# Side-chain replacements in a minibinder against a mycobacterial sensor domain-containing protein

The target is a sensor domain-containing protein from Mycobacterium, possibly a single domain of it.

Target sequence: MRRIANDEELTARAGADLRRPPPGDVKAPGPCRAVGISDLTFVGGWSTFRSAGYSRVSDDIAPSGIAPFGSVSQAVAVYPNWHAAHQALDQLESLLTACLALNDPKYAFSLDHHDSPTLRIAAQGWMHLYRVQNSVMISVGVVGVEPTERIATAVLQTVTDRIE

Starting binder: MIFFFFFLSLRLLLSLLKNKKIYKYLAEELGINSKPAVRVVENEEEKEKFIKEMEKKGWEFVASLELTFKFKGEERKAIIVFMEKKDDEDE

Here is the predicted structure of the unmutated complex.
Amino acid sequence: MRRIANDEELTARAGADLRRPPPGDVKAPGPCRAVGISDLTFVGGWSTFRSAGYSRVSDDIAPSGIAPFGSVSQAVAVYPNWHAAHQALDQLESLLTACLALNDPKYAFSLDHHDSPTLRIAAQGWMHLYRVQNSVMISVGVVGVEPTERIATAVLQTVTDRIE
Amino acid sequence: MIFFFFFLSLRLLLSLLKNKKIYKYLAEELGINSKPAVRVVENEEEKEKFIKEMEKKGWEFVASLELTFKFKGEERKAIIVFMEKKDDEDE
Repeated sequence: MRRIANDEELTARAGADLRRPPPGDVKAPGPCRAVGISDLTFVGGWSTFRSAGYSRVSDDIAPSGIAPFGSVSQAVAVYPNWHAAHQALDQLESLLTACLALNDPKYAFSLDHHDSPTLRIAAQGWMHLYRVQNSVMISVGVVGVEPTERIATAVLQTVTDRIE
Repeated sequence: MIFFFFFLSLRLLLSLLKNKKIYKYLAEELGINSKPAVRVVENEEEKEKFIKEMEKKGWEFVASLELTFKFKGEERKAIIVFMEKKDDEDE
């Protein structure tokens, strides 16, 4: 781990604890703002939202800047009932499908249903999983960490197991 | 990358500690539309105390961002706490 070319190394980890969905990538083409975790990902009607995330931040402060090597995020939104949570997931799938139809090269991802109840989007180096458990919509995102799908699936299962 | 809204870069977090314009920018990135209150604390106890006191005054906790780092062998922590004022009630 390295930062700037000097005698001391600074190692760092970054974390976040969010109580509302952020706006997301405001420069994204309309429906593409739903990718990841944003206020389009979790359409309205929820009563409680929590997101937590962690990234390992590079300690290399070369003149070219610093990029995170990897991150894992998770979020939950509690809806009034299972029907409302499922409608939110259906709306998310609709937005992601519309995003793909735009053919924006920054949003070239695959979209499918793994294990039927889980909506998956993936591209090289990242994956997001979305599902409903009871009245809760869950999202998990993994970026820049391998093995990407195994980690995302494990985190999703852990979050799912805590909902009952 | 477009999926890093929750995980600010180390450079941005360090800049937060030096520049009040960055607090406004980060509040906007977190979806705060009105005047934010921002406090930097060093541990979870101080964070919870600040949140509770501000909630009594009508503020809402929106987010906290944490940087954990080593400096000269010592682990240090900075927690940036973002609050937003809701409608005009005194309490």

All structures and binding effects here are computed and await experimental confirmation.

## Round 1

Against the starting design, our first incumbent, the Leu13→Glu + Ala63→Ile variant loses heavily on predicted affinity. No reliable bound arrangement emerges. Binder Ala63, in strand 2, rests against target Leu18, where a branched isoleucine may not fit. Leu13, in the binder's helix 1, has no lasting target contact, but a charge there could also do harm. Neither replacement is kept.

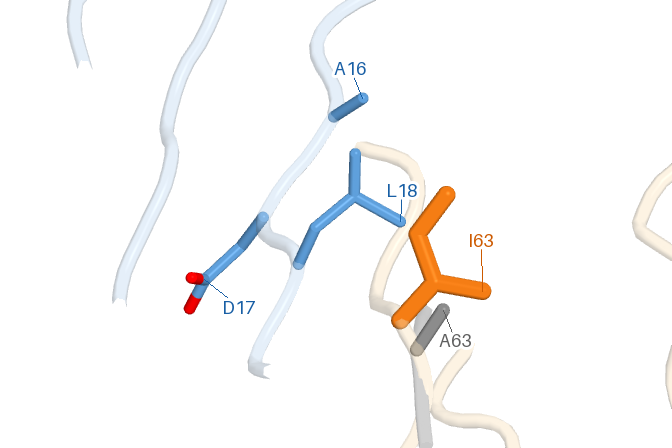
Ala63→Ile beside target Ala16, Asp17 and Leu18, with the old side chain gray, the new one orange and target residues blue. The close-ups each come from a single predicted structure, whose polar contacts are dashed; only those that persist from model to model count as bonds in the text.

## Round 2

Phe7→Tyr + Arg11→Lys is evaluated next, and the result is predicted to bind about as tightly as the incumbent. The pose moves, and the new loop tyrosine grazes target Phe69, whereas phenylalanine had no consistent partner. Neither arginine nor lysine at binder position 11 holds on to the target. The starting design stays.

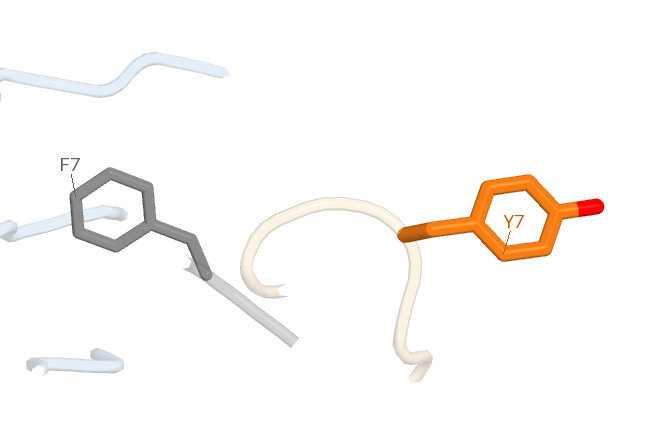
Phe7→Tyr, with the old binder superimposed on the new pose and no target residue near enough to draw.

## Round 3

Note on Leu12→Gln + Leu13→Trp: predicted binding goes up. In helix 1, position 12 remains unengaged, while Trp13 reaches target Val57, which leucine did not. The binder repositions: its Phe3 meets target Pro22 and its Arg11 forms a salt bridge with target Asp60, though its Phe69 leaves target Ala12. The large indole covering a nonpolar surface is a plausible cause, but the replacements are not tested separately. Both carry forward.

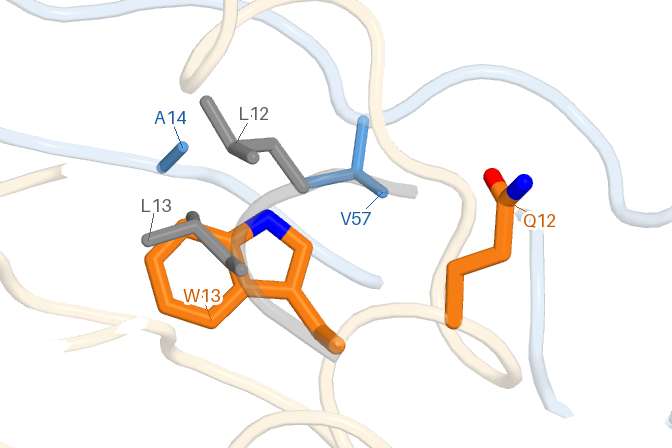
Leu13→Trp and Leu12→Gln, shown with target Ala14 and Val57.

## Round 4

With Arg11→Lys + Ala63→Lys, predicted binding weakens sharply. The variant cannot be placed with confidence and is dropped. In the incumbent, Arg11 pairs with target Asp60 and Ala63 sits against target Leu18. Both larger residues tried at position 63 accompany a collapse, suggesting a tight space, although each comes with another replacement.

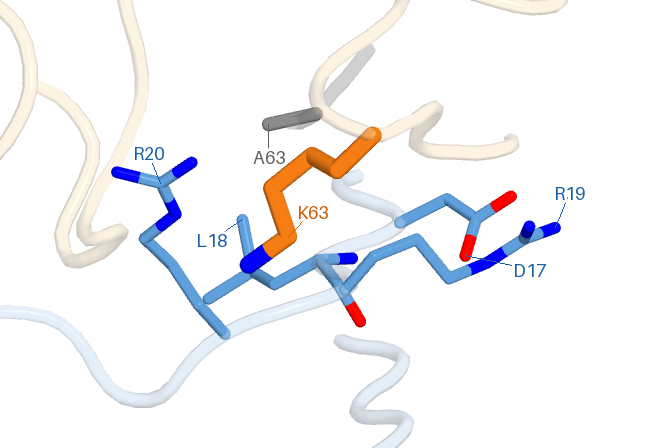
Ala63→Lys, overlaid on the earlier pose, beside target Asp17, Leu18, Arg19 and Arg20.

## Round 5

Met1→Ile + Phe61→Lys versus the incumbent on predicted binding: advantage to the incumbent. The binder's first residue trades target Trp126 for Val35. In strand 2, Lys61 lies along target Arg19 as phenylalanine did, but now brings like charges together. It bridges to target Asp17, while binder Lys47 loses that partner and binder Glu60 loses target Arg20. These costs may outweigh both the new bridge and a contact gained between binder Phe6 and target Tyr54.

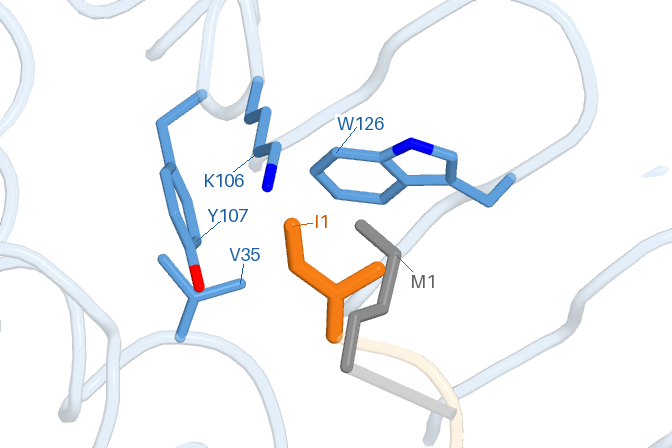
Met1→Ile among target Val35, Lys106, Tyr107 and Trp126.

## Round 6

Against the incumbent, the Glu28→Leu + Gly31→Asp variant loses by a wide margin on computed affinity. It yields no trustworthy complex and is discarded. Glu28, in the binder's helix 2, only skims target Pro23, whereas the backbone of loop residue Gly31 hydrogen-bonds to target Arg20. Aspartate might seem a good neighbor for arginine, but the loop may need a conformation that only glycine adopts easily.

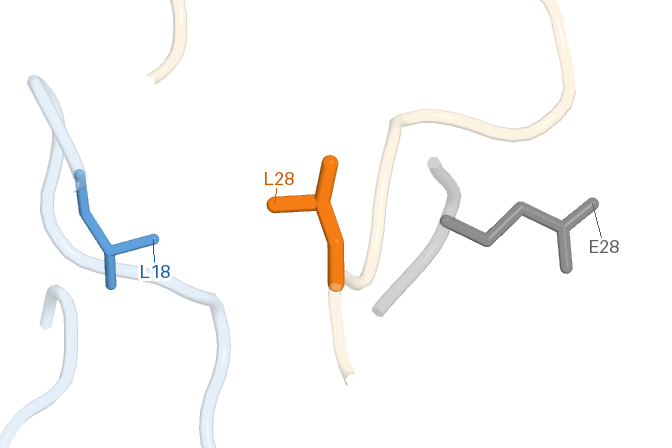
Glu28→Leu, overlaid on the earlier pose, with target Leu18.

## Round 7

Under evaluation is Ser9→Tyr + Leu65→Tyr, which gives a looser predicted binder than the incumbent. Binder loop residue Ser9 hydrogen-bonds to target Asp60; tyrosine finds no stable partner. Position 65 stays against target Ala16. As the pose changes, binder Phe69 and Lys70 engage target Ala12 and Thr11, but Phe3 leaves target Pro22, and the binder's Arg11 and Glu60 salt bridges break. The added bulk may be displacing the binder, and the pair is set aside.

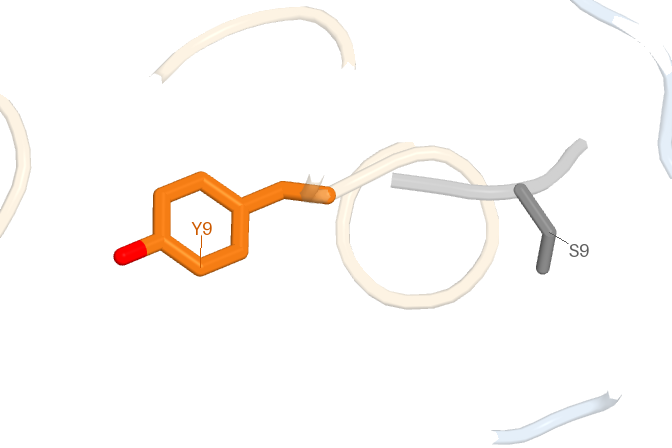
Ser9→Tyr, with the old binder superimposed on the new pose and no target residue within drawing range.

## Round 8

Note on Ser9→Asn + Lys70→Arg: predicted binding stays put. Unlike tyrosine, asparagine preserves the hydrogen bond to target Asp60 and also nestles against it, so a compact polar residue seems to suit position 9. Arg70, like lysine, only brushes target Thr11. Binder Phe6 and Leu10 gain contacts with target Tyr54 and Leu10, respectively, without clear benefit. The incumbent stands.

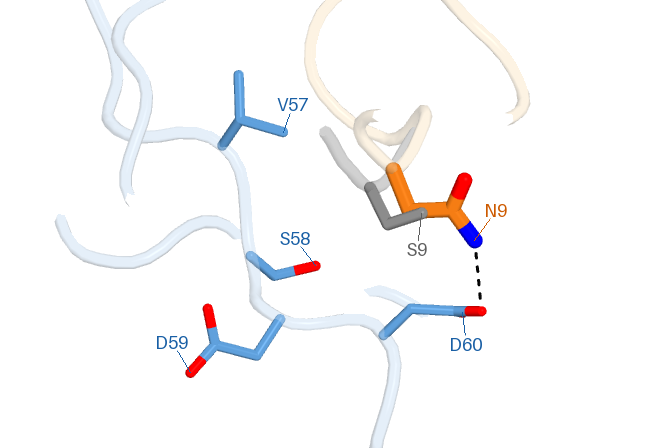
Ser9→Asn beside target Val57, Ser58, Asp59 and Asp60.

## Round 9

With Phe5→Ile + Glu66→Thr, predicted binding improves. Loop position 5 remains peripheral, lightly touching target Gly15 as well as Ala16. Thr66 retains glutamate's backbone hydrogen bond to target Gly15. The gains lie elsewhere: binder Phe6 meets target Tyr54, Phe69 returns to target Ala12, and Lys70 pairs backbones with target Thr11. Threonine favors β-structure and may steady strand 2 along the target's strand, though Ile5 could contribute too. This variant becomes the incumbent.

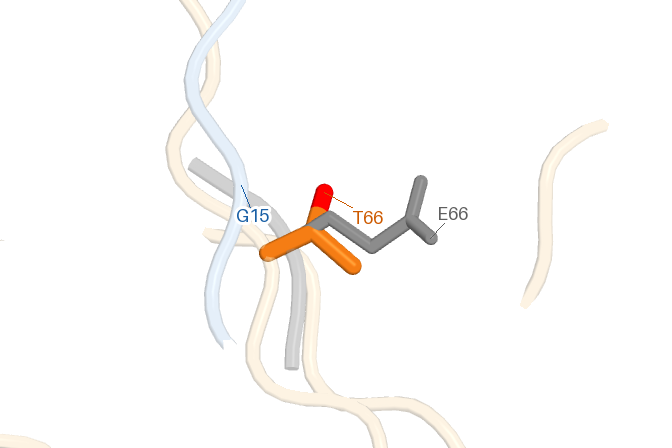
Glu66→Thr next to target Gly15.

## Round 10

Glu28→Asp + Phe61→Pro versus the incumbent: modelled binding favors the incumbent. Binder position 28 still just skims target Pro23, but Pro61 gives up most of phenylalanine's contact with target Arg19. Along the same binder strand, Glu60, Ala63 and Phe69 lose target Arg20, Leu18 and Ala12, respectively. Proline restricts the backbone and lacks an amide hydrogen, so it probably distorts the strand.

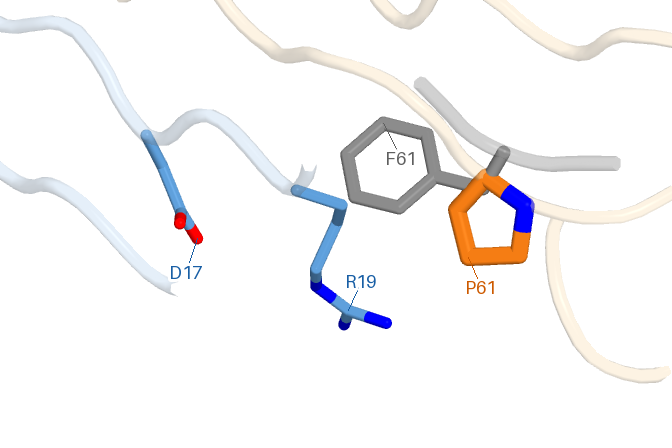
Phe61→Pro with target Asp17 and Arg19.

## Round 11

Against the incumbent, the Phe7→Ser + Glu29→Ala variant roughly ties on predicted affinity. Binder Phe7 grazes target Phe69 and Val143, and serine grazes only the former. Position 29, in helix 2, stays at the fringe of target Pro22 and Pro23. Both side chains appear dispensable, even though binder Leu10 and Phe69 slip off target Val57 and Ala12. Nothing is carried forward.

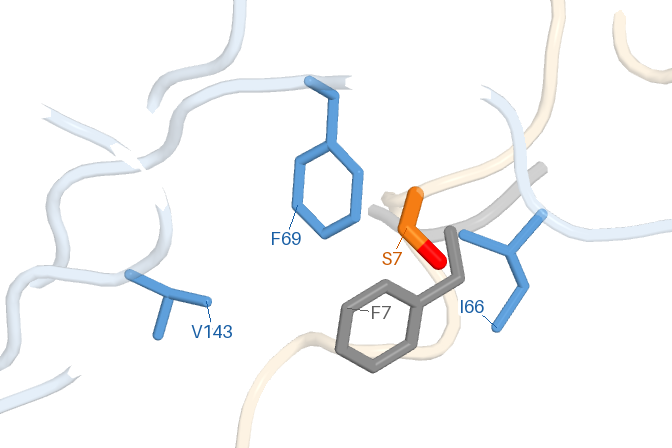
Phe7→Ser near target Ile66, Phe69 and Val143.

## Round 12

This round evaluates Leu8→Met + Glu29→Ala, and the variant is expected to bind about as tightly as the incumbent. Loop residue Met8 keeps leucine's faint contact with target Val57 but not with target Phe69, and Ala29 behaves as before. Binder Leu10 loses target Val57 and binder Lys70 loses its bond to target Thr11, at no evident cost. The incumbent remains.

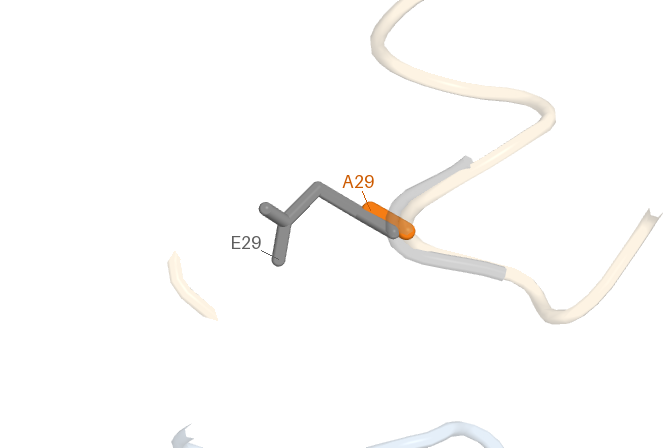
Glu29→Ala, with no target residue close enough to show.

## Round 13

Note on Arg11→Lys + Lys56→Ser: computed binding is essentially unchanged. Lysine barely reaches target Asp60, so arginine's salt bridge goes, while position 56 in helix 3 has no regular partner either way. That bridge seems to add little, which points to Ala63→Lys as the likelier cause of the loss in round 4. The incumbent is retained.

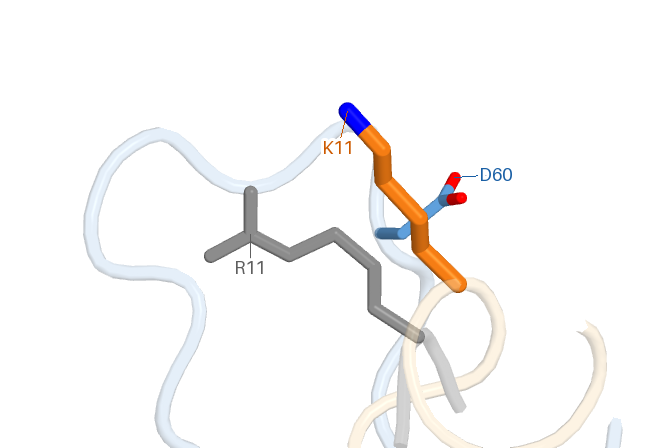
Arg11→Lys with target Asp60.

## Round 14

With Thr68→Asp + Phe69→Tyr, predicted binding holds steady. Binder Asp68 keeps the backbone bond to target Arg13 and adds a salt bridge to it, but binder Glu75 loses its own, so one acid may simply substitute for another. Tyr69 only brushes target Thr11 and Ala12, where phenylalanine sat against Ala12. The pair is not adopted.

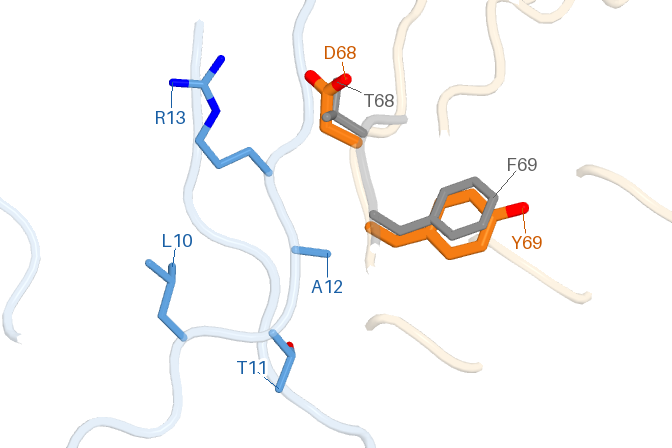
Thr68→Asp and Phe69→Tyr along target Leu10, Thr11, Ala12 and Arg13.

## Round 15

Trp13→Leu + Thr68→Asn versus the incumbent on predicted binding: the incumbent has the advantage. Asn68 preserves threonine's contacts with target Arg13, but Leu13 loses tryptophan's hold on target Ala14 and Val57. Binder Leu10 also releases target Val57 and its backbone bond to target Ser58, and binder Lys70 unpairs from target Thr11. Together with round 3, this suggests that the indole helps seat helix 1.

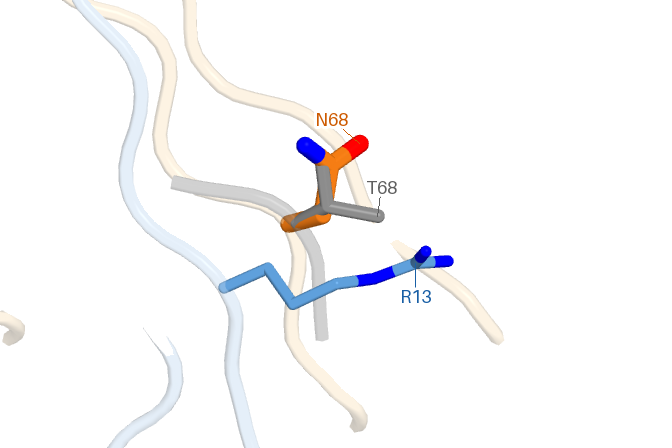
Thr68→Asn beside target Arg13.

## Round 16

Against the incumbent, the Ile2→Leu + Ile32→Glu variant falls far behind on predicted affinity. Leu2 finds target His128, where isoleucine had no stable contact. Glu32 loses isoleucine's light touch on target Arg20 and forms no salt bridge with it. The binder shifts, and its Phe6, Leu10 and Trp13 come away from target Ser71, Val57 and Ala14, respectively. A charge at position 32 may unsettle the binder's loop, or Leu2 may draw the N-terminus out of place. Neither replacement is kept.

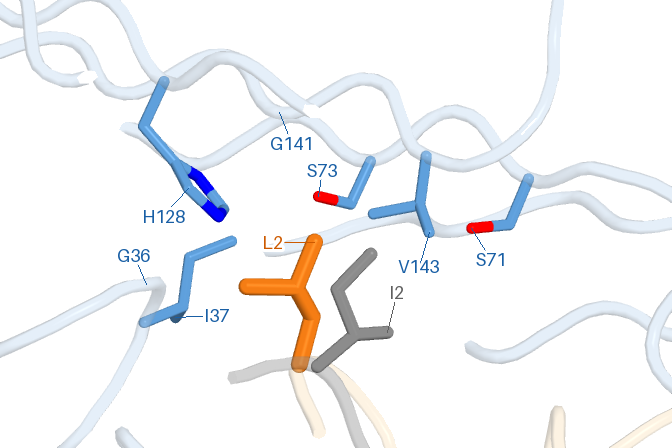
Ile2→Leu with target residues including Ile37, Ser71, His128 and Val143.

## The resulting design

The best design comes from round 9. It carries Phe5→Ile + Leu12→Gln + Leu13→Trp + Glu66→Thr, has a confidently modelled interface, and is predicted to bind better than the start.

Final binder: MIFFIFFLSLRQWLSLLKNKKIYKYLAEELGINSKPAVRVVENEEEKEKFIKEMEKKGWEFVASLTLTFKFKGEERKAIIVFMEKKDDEDE

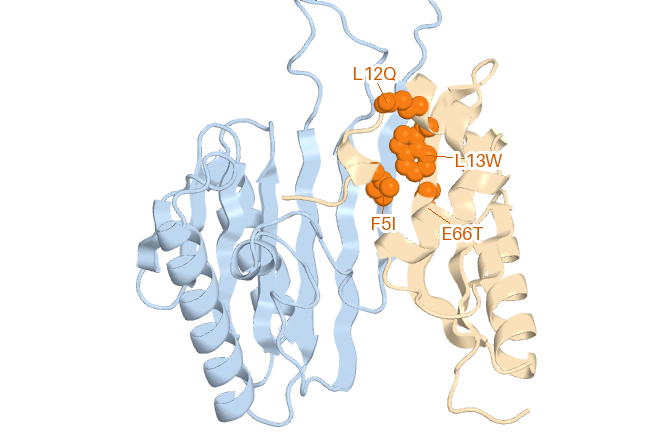
The whole final complex, with the target pale blue, the binder pale orange and side chains that differ from the start as orange spheres.

## What this target wants

The predictions favor a binder strand that pairs with the target's backbone: binder Val62, Ser64, Thr66, Thr68 and Lys70 bond to target Arg19, Asp17, Gly15, Arg13 and Thr11. Along it they favor phenylalanine at 61, a small residue at 63 and, tentatively, threonine at 66, while 68 tolerates aspartate. Complementary charges flank this pairing, with binder Lys47 facing target Asp17, Glu75 facing target Arg13, and Glu60 and Glu84 facing target Arg20.

They also favor large nonpolar side chains from the binder's N-terminal loop and helix 1: Phe3 on target Leu18 and Pro22, Phe6 across the sheet around target Tyr54, Leu10 on target Val57, and Trp13 on target Ala14 and Val57. Binder position 9 suits a small polar residue, and positions 7, 8, 11, 29 and 56 can accept some change.

Because replacements come in pairs, the things to avoid are inferences: bulk at binder position 63, proline or positive charge at 61, shrinking Trp13 to leucine, and acidic residues at 13, 31 or 32. A new salt bridge brings no predicted gain in the variants where it displaces an existing one.